The nanobody studied here covers a surface of bacterial small ribosomal subunit protein uS15 made up of helical faces and the adjoining C-terminal tail. All structures and binding effects below are computed, and none has been measured.

Target sequence: MPILKERKWELIRSFQHHDKDTGSPEVQIAILTERINKLTEHMKQNKKDLHSRRGLIAMVNKRKALLDYLKRKNYQKYLEVSEKLNLRVKN

Starting nanobody: QVQLVESGGGLVQAGGSLRLSCAASGFTFSSQRMRWYRQAPGKEREWVAAIKSDGSRTYYADSVKGRFTISRDNAKNTVYLQMNSLKPEDTAVYYCNVVLEGSDYRNVNYWGQGTQVTVSA

Numbering runs sequentially along each chain. Each variant makes one substitution in the nanobody and is compared with the working design, the best so far.

Q: What does Q32E in CDR1 do?

A: It is expected to enhance affinity. Gln32 hydrogen-bonds to the target's Arg88, and the similarly sized glutamate turns this into a salt bridge, so the added charge attraction probably explains the gain. Glu32 joins the working design.

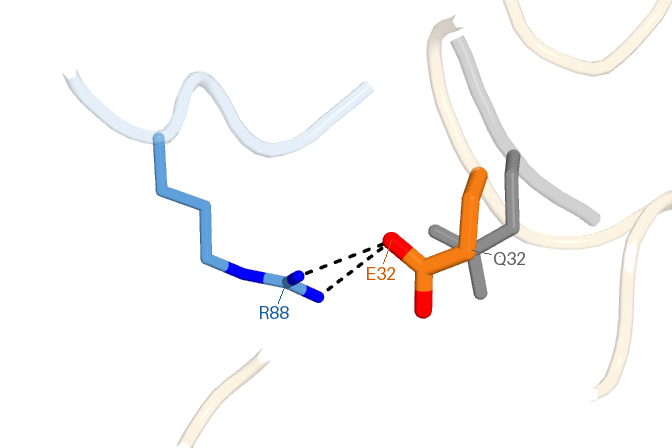
Q32E beside target Arg88, with the old side chain gray, the new one orange and target residues blue. Here and below, any dashes link polar atoms that lie close in one sampled model; the description keeps to bonds found in a majority of the models.

Q: How does S53L in CDR2 fare?

A: It ranks lower. Ser53 hydrogen-bonds to the target's Asn91 through both backbone and side chain, whereas the variant cannot be placed reliably. Leucine may be too bulky for this polar spot.

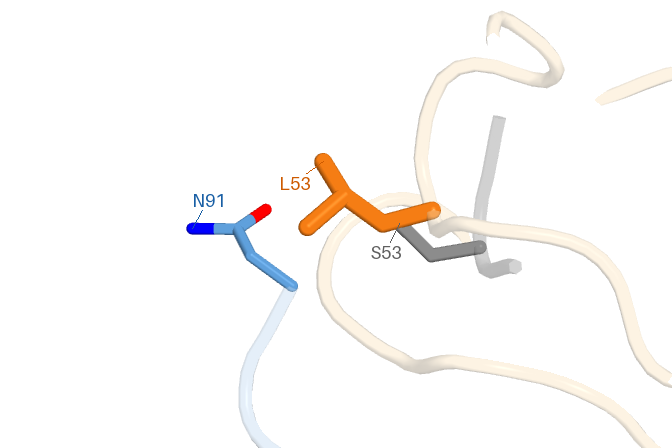
S53L with target Asn91.

Q: What follows from R35K in CDR1?

A: It is predicted to diminish binding sharply. Arg35 lies against the target's Glu83, forms a salt bridge with it and hydrogen-bonds to the backbone of Leu87. Lysine yields no dependable binding mode, perhaps because its shorter side chain and lone amino group cannot serve both partners.

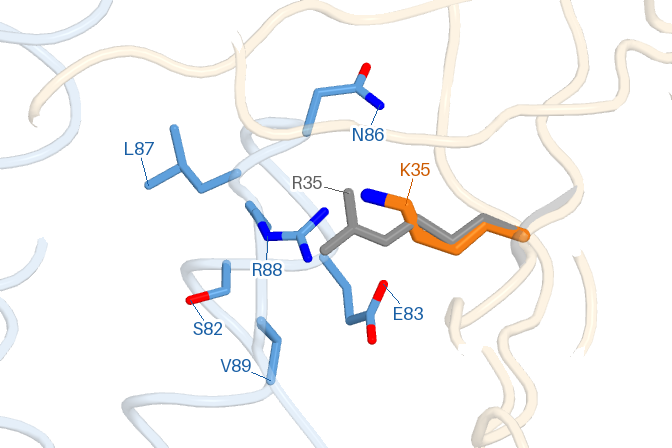
R35K laid onto the earlier pose, with target residues including Glu83 and Leu87.

Q: And R33K, in the same loop?

A: This variant is far inferior by the score. Arg33 makes a salt bridge with the target's Glu83 and rests on Val89. With lysine the complex becomes uncertain, suggesting that positive charge alone is not enough.

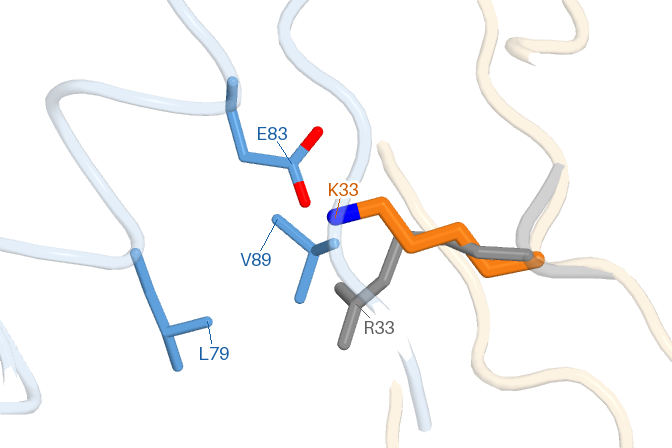
R33K superimposed on the earlier pose, near target Leu79, Glu83 and Val89.

Q: What is the effect of D54G in CDR2?

A: It is computed to be unfavorable. Asp54 has no lasting contact with the target, yet the variant has no clear placement. Contacts do not explain this, though glycine might loosen the loop.

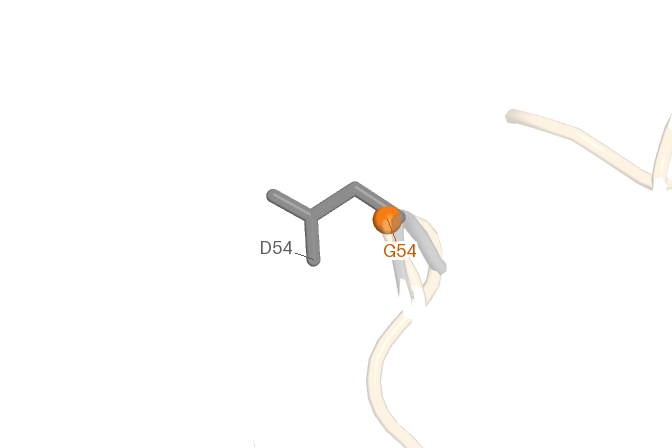
D54G laid onto the earlier pose, with no target residue close enough to draw.

Q: How does R33Y in CDR1 compare?

A: It ranks far lower, and its pose is unreliable. Tyrosine cannot reproduce the salt bridge to the target's Glu83, and its rigid ring may fit poorly where arginine lies along Val89.

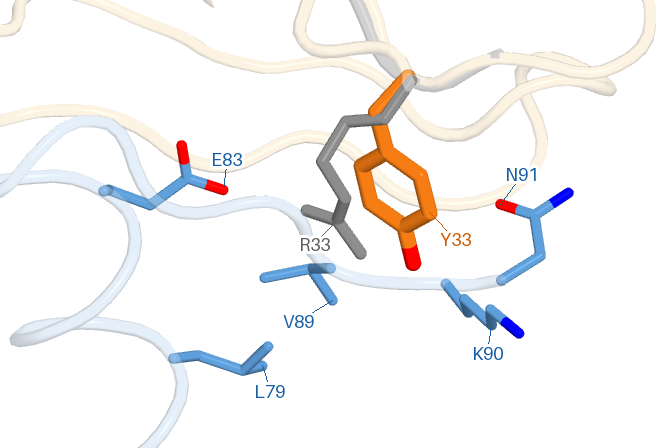
R33Y overlaid on the earlier pose, with target residues including Glu83 and Val89.

Q: What happens with L100I in CDR3?

A: Predicted binding is essentially unchanged. Leucine and isoleucine both merely graze the target's Arg88, so their shape probably matters little. Nanobody Asn109 stops packing against the target's Asn86 at no evident cost, and Leu100 stays.

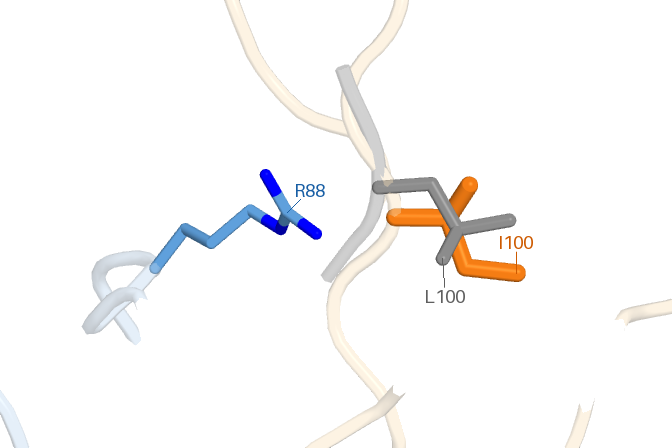
L100I next to target Arg88.

Q: What does A50H do in CDR2?

A: It is expected to reduce affinity. Ala50 only brushes the target's Glu83, and the histidine variant finds no convincing pose. The larger ring may crowd the nanobody residues gathered around that glutamate.

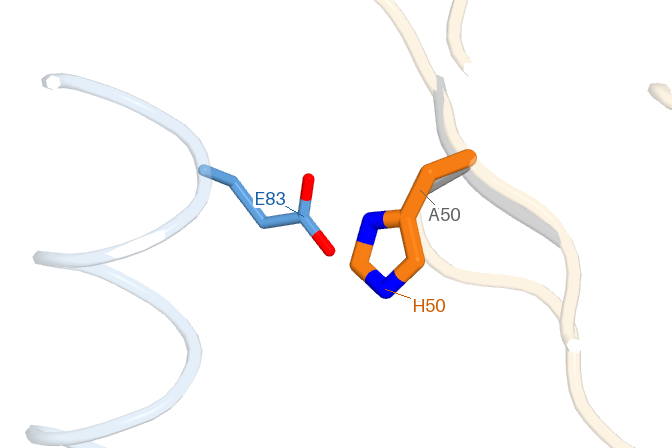
A50H laid onto the earlier pose, beside target Glu83.

Q: Where does S53Q in CDR2 rank?

A: It ranks lower, with no trustworthy pose to show whether serine's hydrogen bonds to the target's Asn91 survive. Since polar glutamine and nonpolar leucine both do worse, small size appears to matter here.

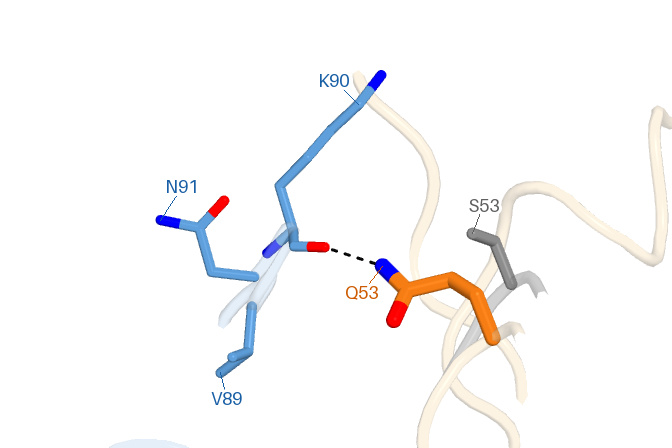
S53Q with target Val89, Lys90 and Asn91.

Q: What comes of D104W in CDR3?

A: The ranking hardly moves. Asp104 forms a salt bridge with the target's Arg53, while tryptophan finds no stable partner, and nanobody Arg33 gains packing on the target's Asn91. The bridge seems dispensable or its loss is offset, but Asp104 is retained.

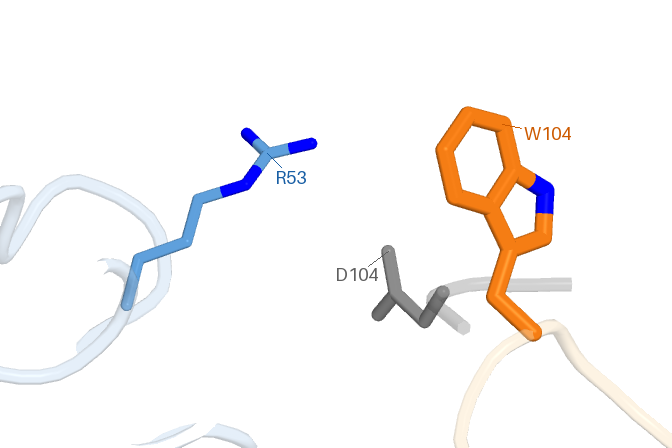
D104W near target Arg53.

Q: How does N97L in CDR3 turn out?

A: It is computed to be strongly unfavorable. Asn97 makes no consistent target contact in the working design, so no lost interaction accounts for the variant's uncertain pose. A hydrophobic side chain may be unwelcome so near the target's polar Asn86.

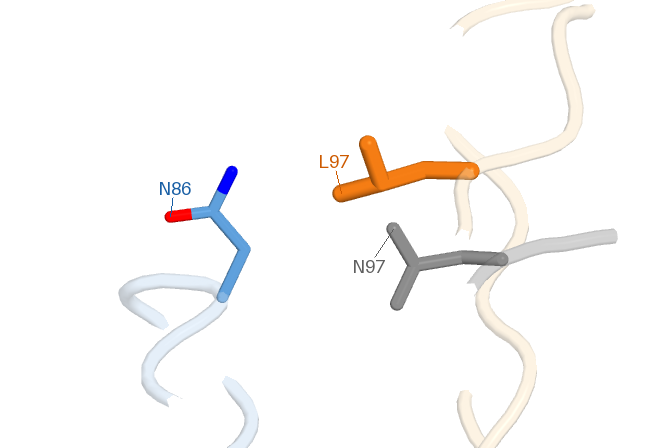
N97L with target Asn86.

Q: What about R35Y in CDR1?

A: A large drop in affinity is predicted, and the complex is poorly defined. Tyrosine lacks the charge to pair with the target's Glu83. Together with the lysine result, this suggests that arginine's broad guanidinium group is needed to span Glu83 and the Leu87 backbone.

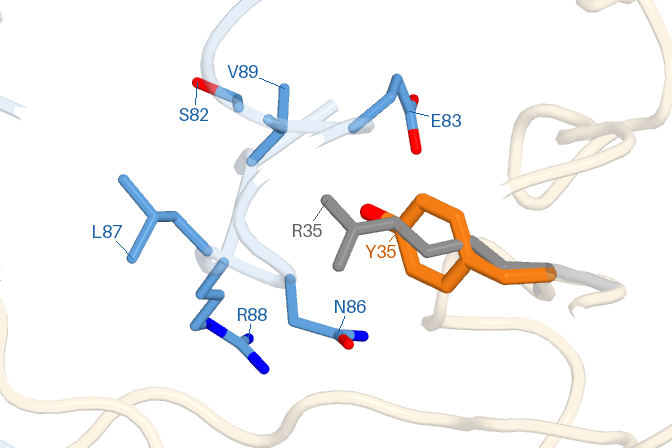
R35Y superimposed on the earlier pose, with target residues including Glu83 and Leu87.

Q: How does R106F in CDR3 perform?

A: It is predicted to boost binding. Arg106 lies against the target's Thr40 and Leu56, and phenylalanine keeps the Leu56 contact. An uncharged ring plausibly suits this hydrophobic helix face better, even though nanobody Asn109 loses its packing on the target's Asn86. Phe106 is carried forward.

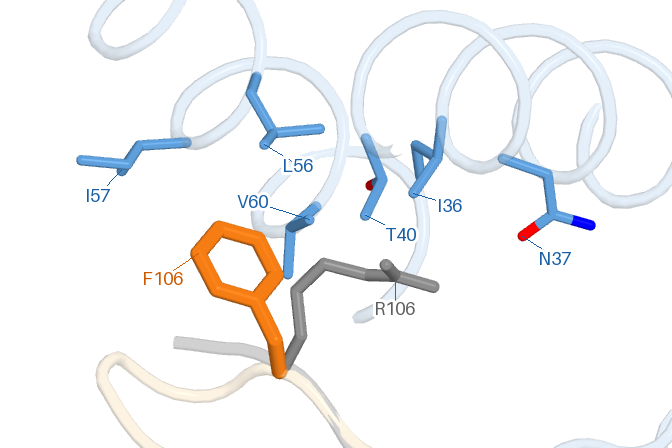
R106F among target residues including Thr40, Leu56, Ile57 and Val60.

Q: What does N109S in CDR3 do?

A: It is superior by the score. Asn109 hydrogen-bonds to the backbone of the target's Asn86, while serine bonds to that residue's side chain. Nanobody Asn97 gains a hydrogen bond to Asn86 and Val99 now packs against it, although Tyr37 and Val99 lose packing on the target's Glu83 and Leu87, respectively. The smaller serine probably lets Asn86 settle in more snugly, and it enters the working design.

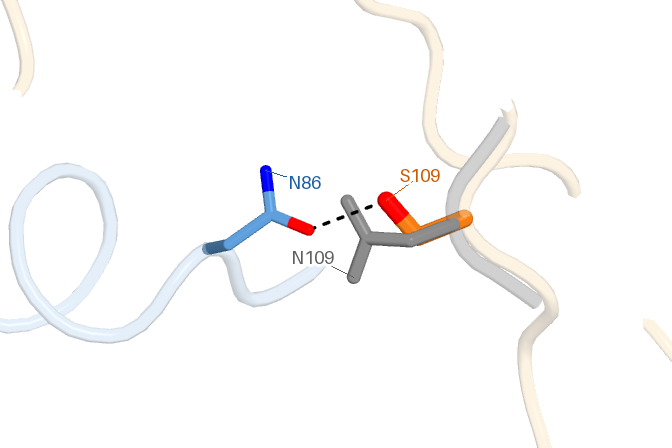
N109S beside target Asn86.

Q: What is the result of R33Q in CDR1?

A: It is expected to reduce affinity greatly. Glutamine keeps a hydrogen bond to the target's Glu83 but gives up the salt bridge and the packing on Val89 and Asn91. Nanobody Ser53 regains a hydrogen bond to Asn91, while Glu101 and Phe106 lose contact with the target's Arg88 and Val60, respectively. Given the lysine and tyrosine results, this position seems to need arginine's charge and shape together.

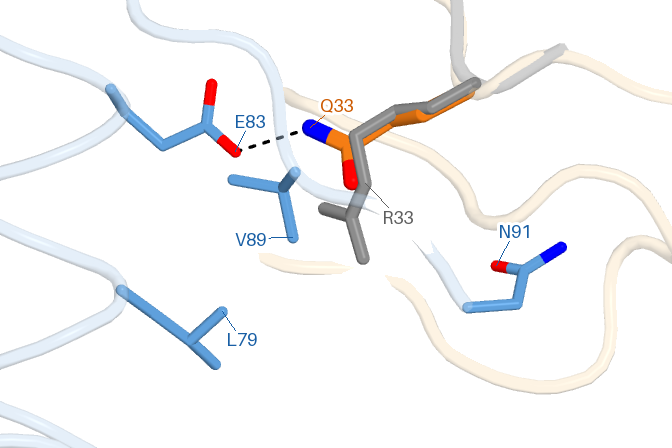
R33Q with target Leu79, Glu83, Val89 and Asn91.

Q: How does R57S in CDR2 compare?

A: It is computed to be neutral. Neither side chain engages the target persistently, which probably explains the indifference. Arg57 remains.

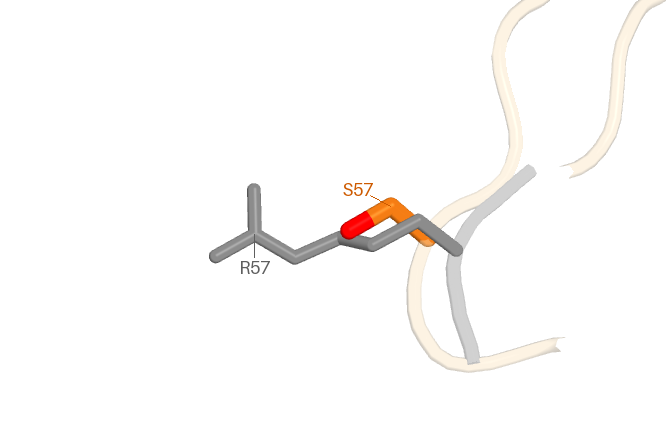
R57S, with no target residue near enough to be shown.

Q: What happens with F106Y in CDR3?

A: The variant scores about level with the working design. Phenylalanine rests on the target's Leu56 and Val60, whereas tyrosine rests on Thr40. This helical patch apparently accepts either uncharged ring, and Phe106 is kept.

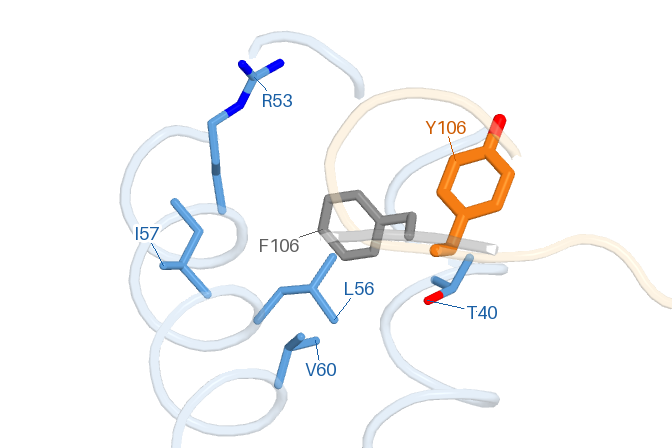
F106Y with target residues including Thr40, Leu56 and Val60.

Q: What follows from K52D in CDR2?

A: It is predicted to diminish binding. Both side chains pack against the target's Asn91. Nanobody Arg33 loses its own contact there, while Trp47 gains a hydrogen bond to the target's Glu83. Asn91 ends the modelled chain, so its terminal carboxylate may favor lysine and repel aspartate.

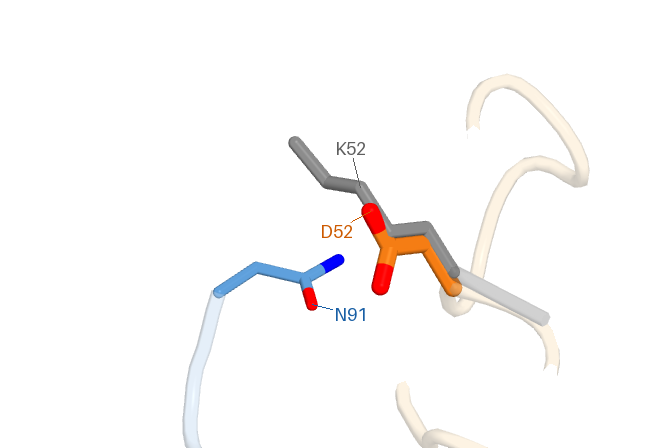
K52D next to target Asn91.

Q: How does Y105R in CDR3 fare?

A: Expected affinity stays about the same. Tyr105 leans on the target's Ile57, and arginine holds no regular contact, so that packing seems to contribute little. The substitution is not adopted.

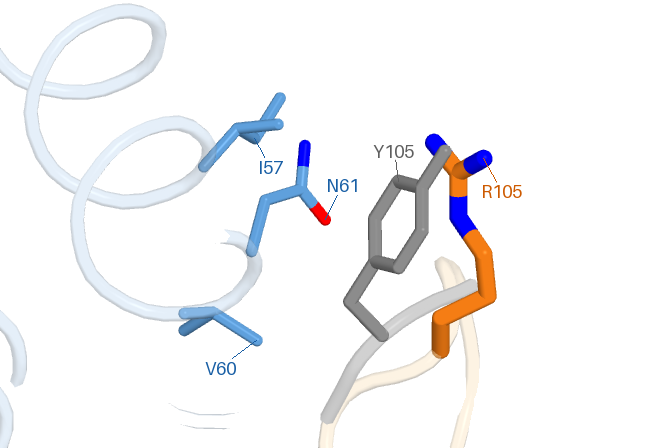
Y105R near target Ile57, Val60 and Asn61.

The best design overall combines Q32E, R106F and N109S. It ranks far higher than the starting nanobody, and its interface is predicted with moderate confidence.

Final nanobody: QVQLVESGGGLVQAGGSLRLSCAASGFTFSSERMRWYRQAPGKEREWVAAIKSDGSRTYYADSVKGRFTISRDNAKNTVYLQMNSLKPEDTAVYYCNVVLEGSDYFNVSYWGQGTQVTVSA

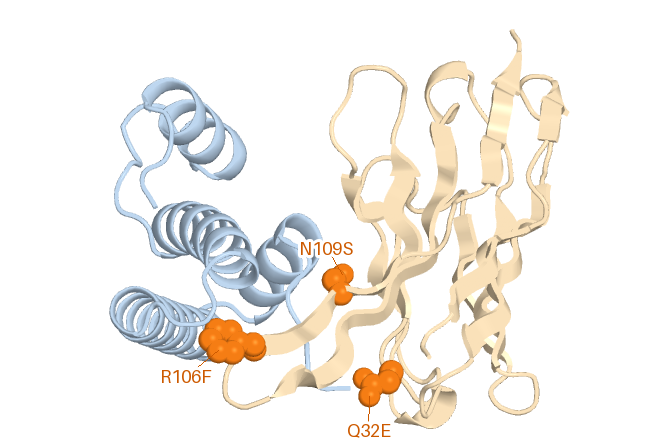
The whole final complex, with the target pale blue, the nanobody pale orange and the side chains that differ from the start as orange spheres.

The predictions favor a binder anchored on the target's Glu83 and the tail that follows it. Nanobody positions 33 and 35 call for arginine to pair with Glu83, and position 32 prefers glutamate opposite Arg88. The target's Asn86 is best received by compact polar side chains, Asn97 and Ser109, alongside Val99 and the untested framework residues Tyr37 and Trp111. Position 106 favors an uncharged aromatic ring on the helix face around Leu56, and Lys52 and a small Ser53 suit the region by Asn91.

The changes to avoid are replacing Arg33 or Arg35, even with lysine, adding bulk at 50 or 53, and placing aspartate at 52, glycine at 54 or leucine at 97. Positions 57, 100, 104 and 105 tolerate the substitutions tried, with no predicted benefit.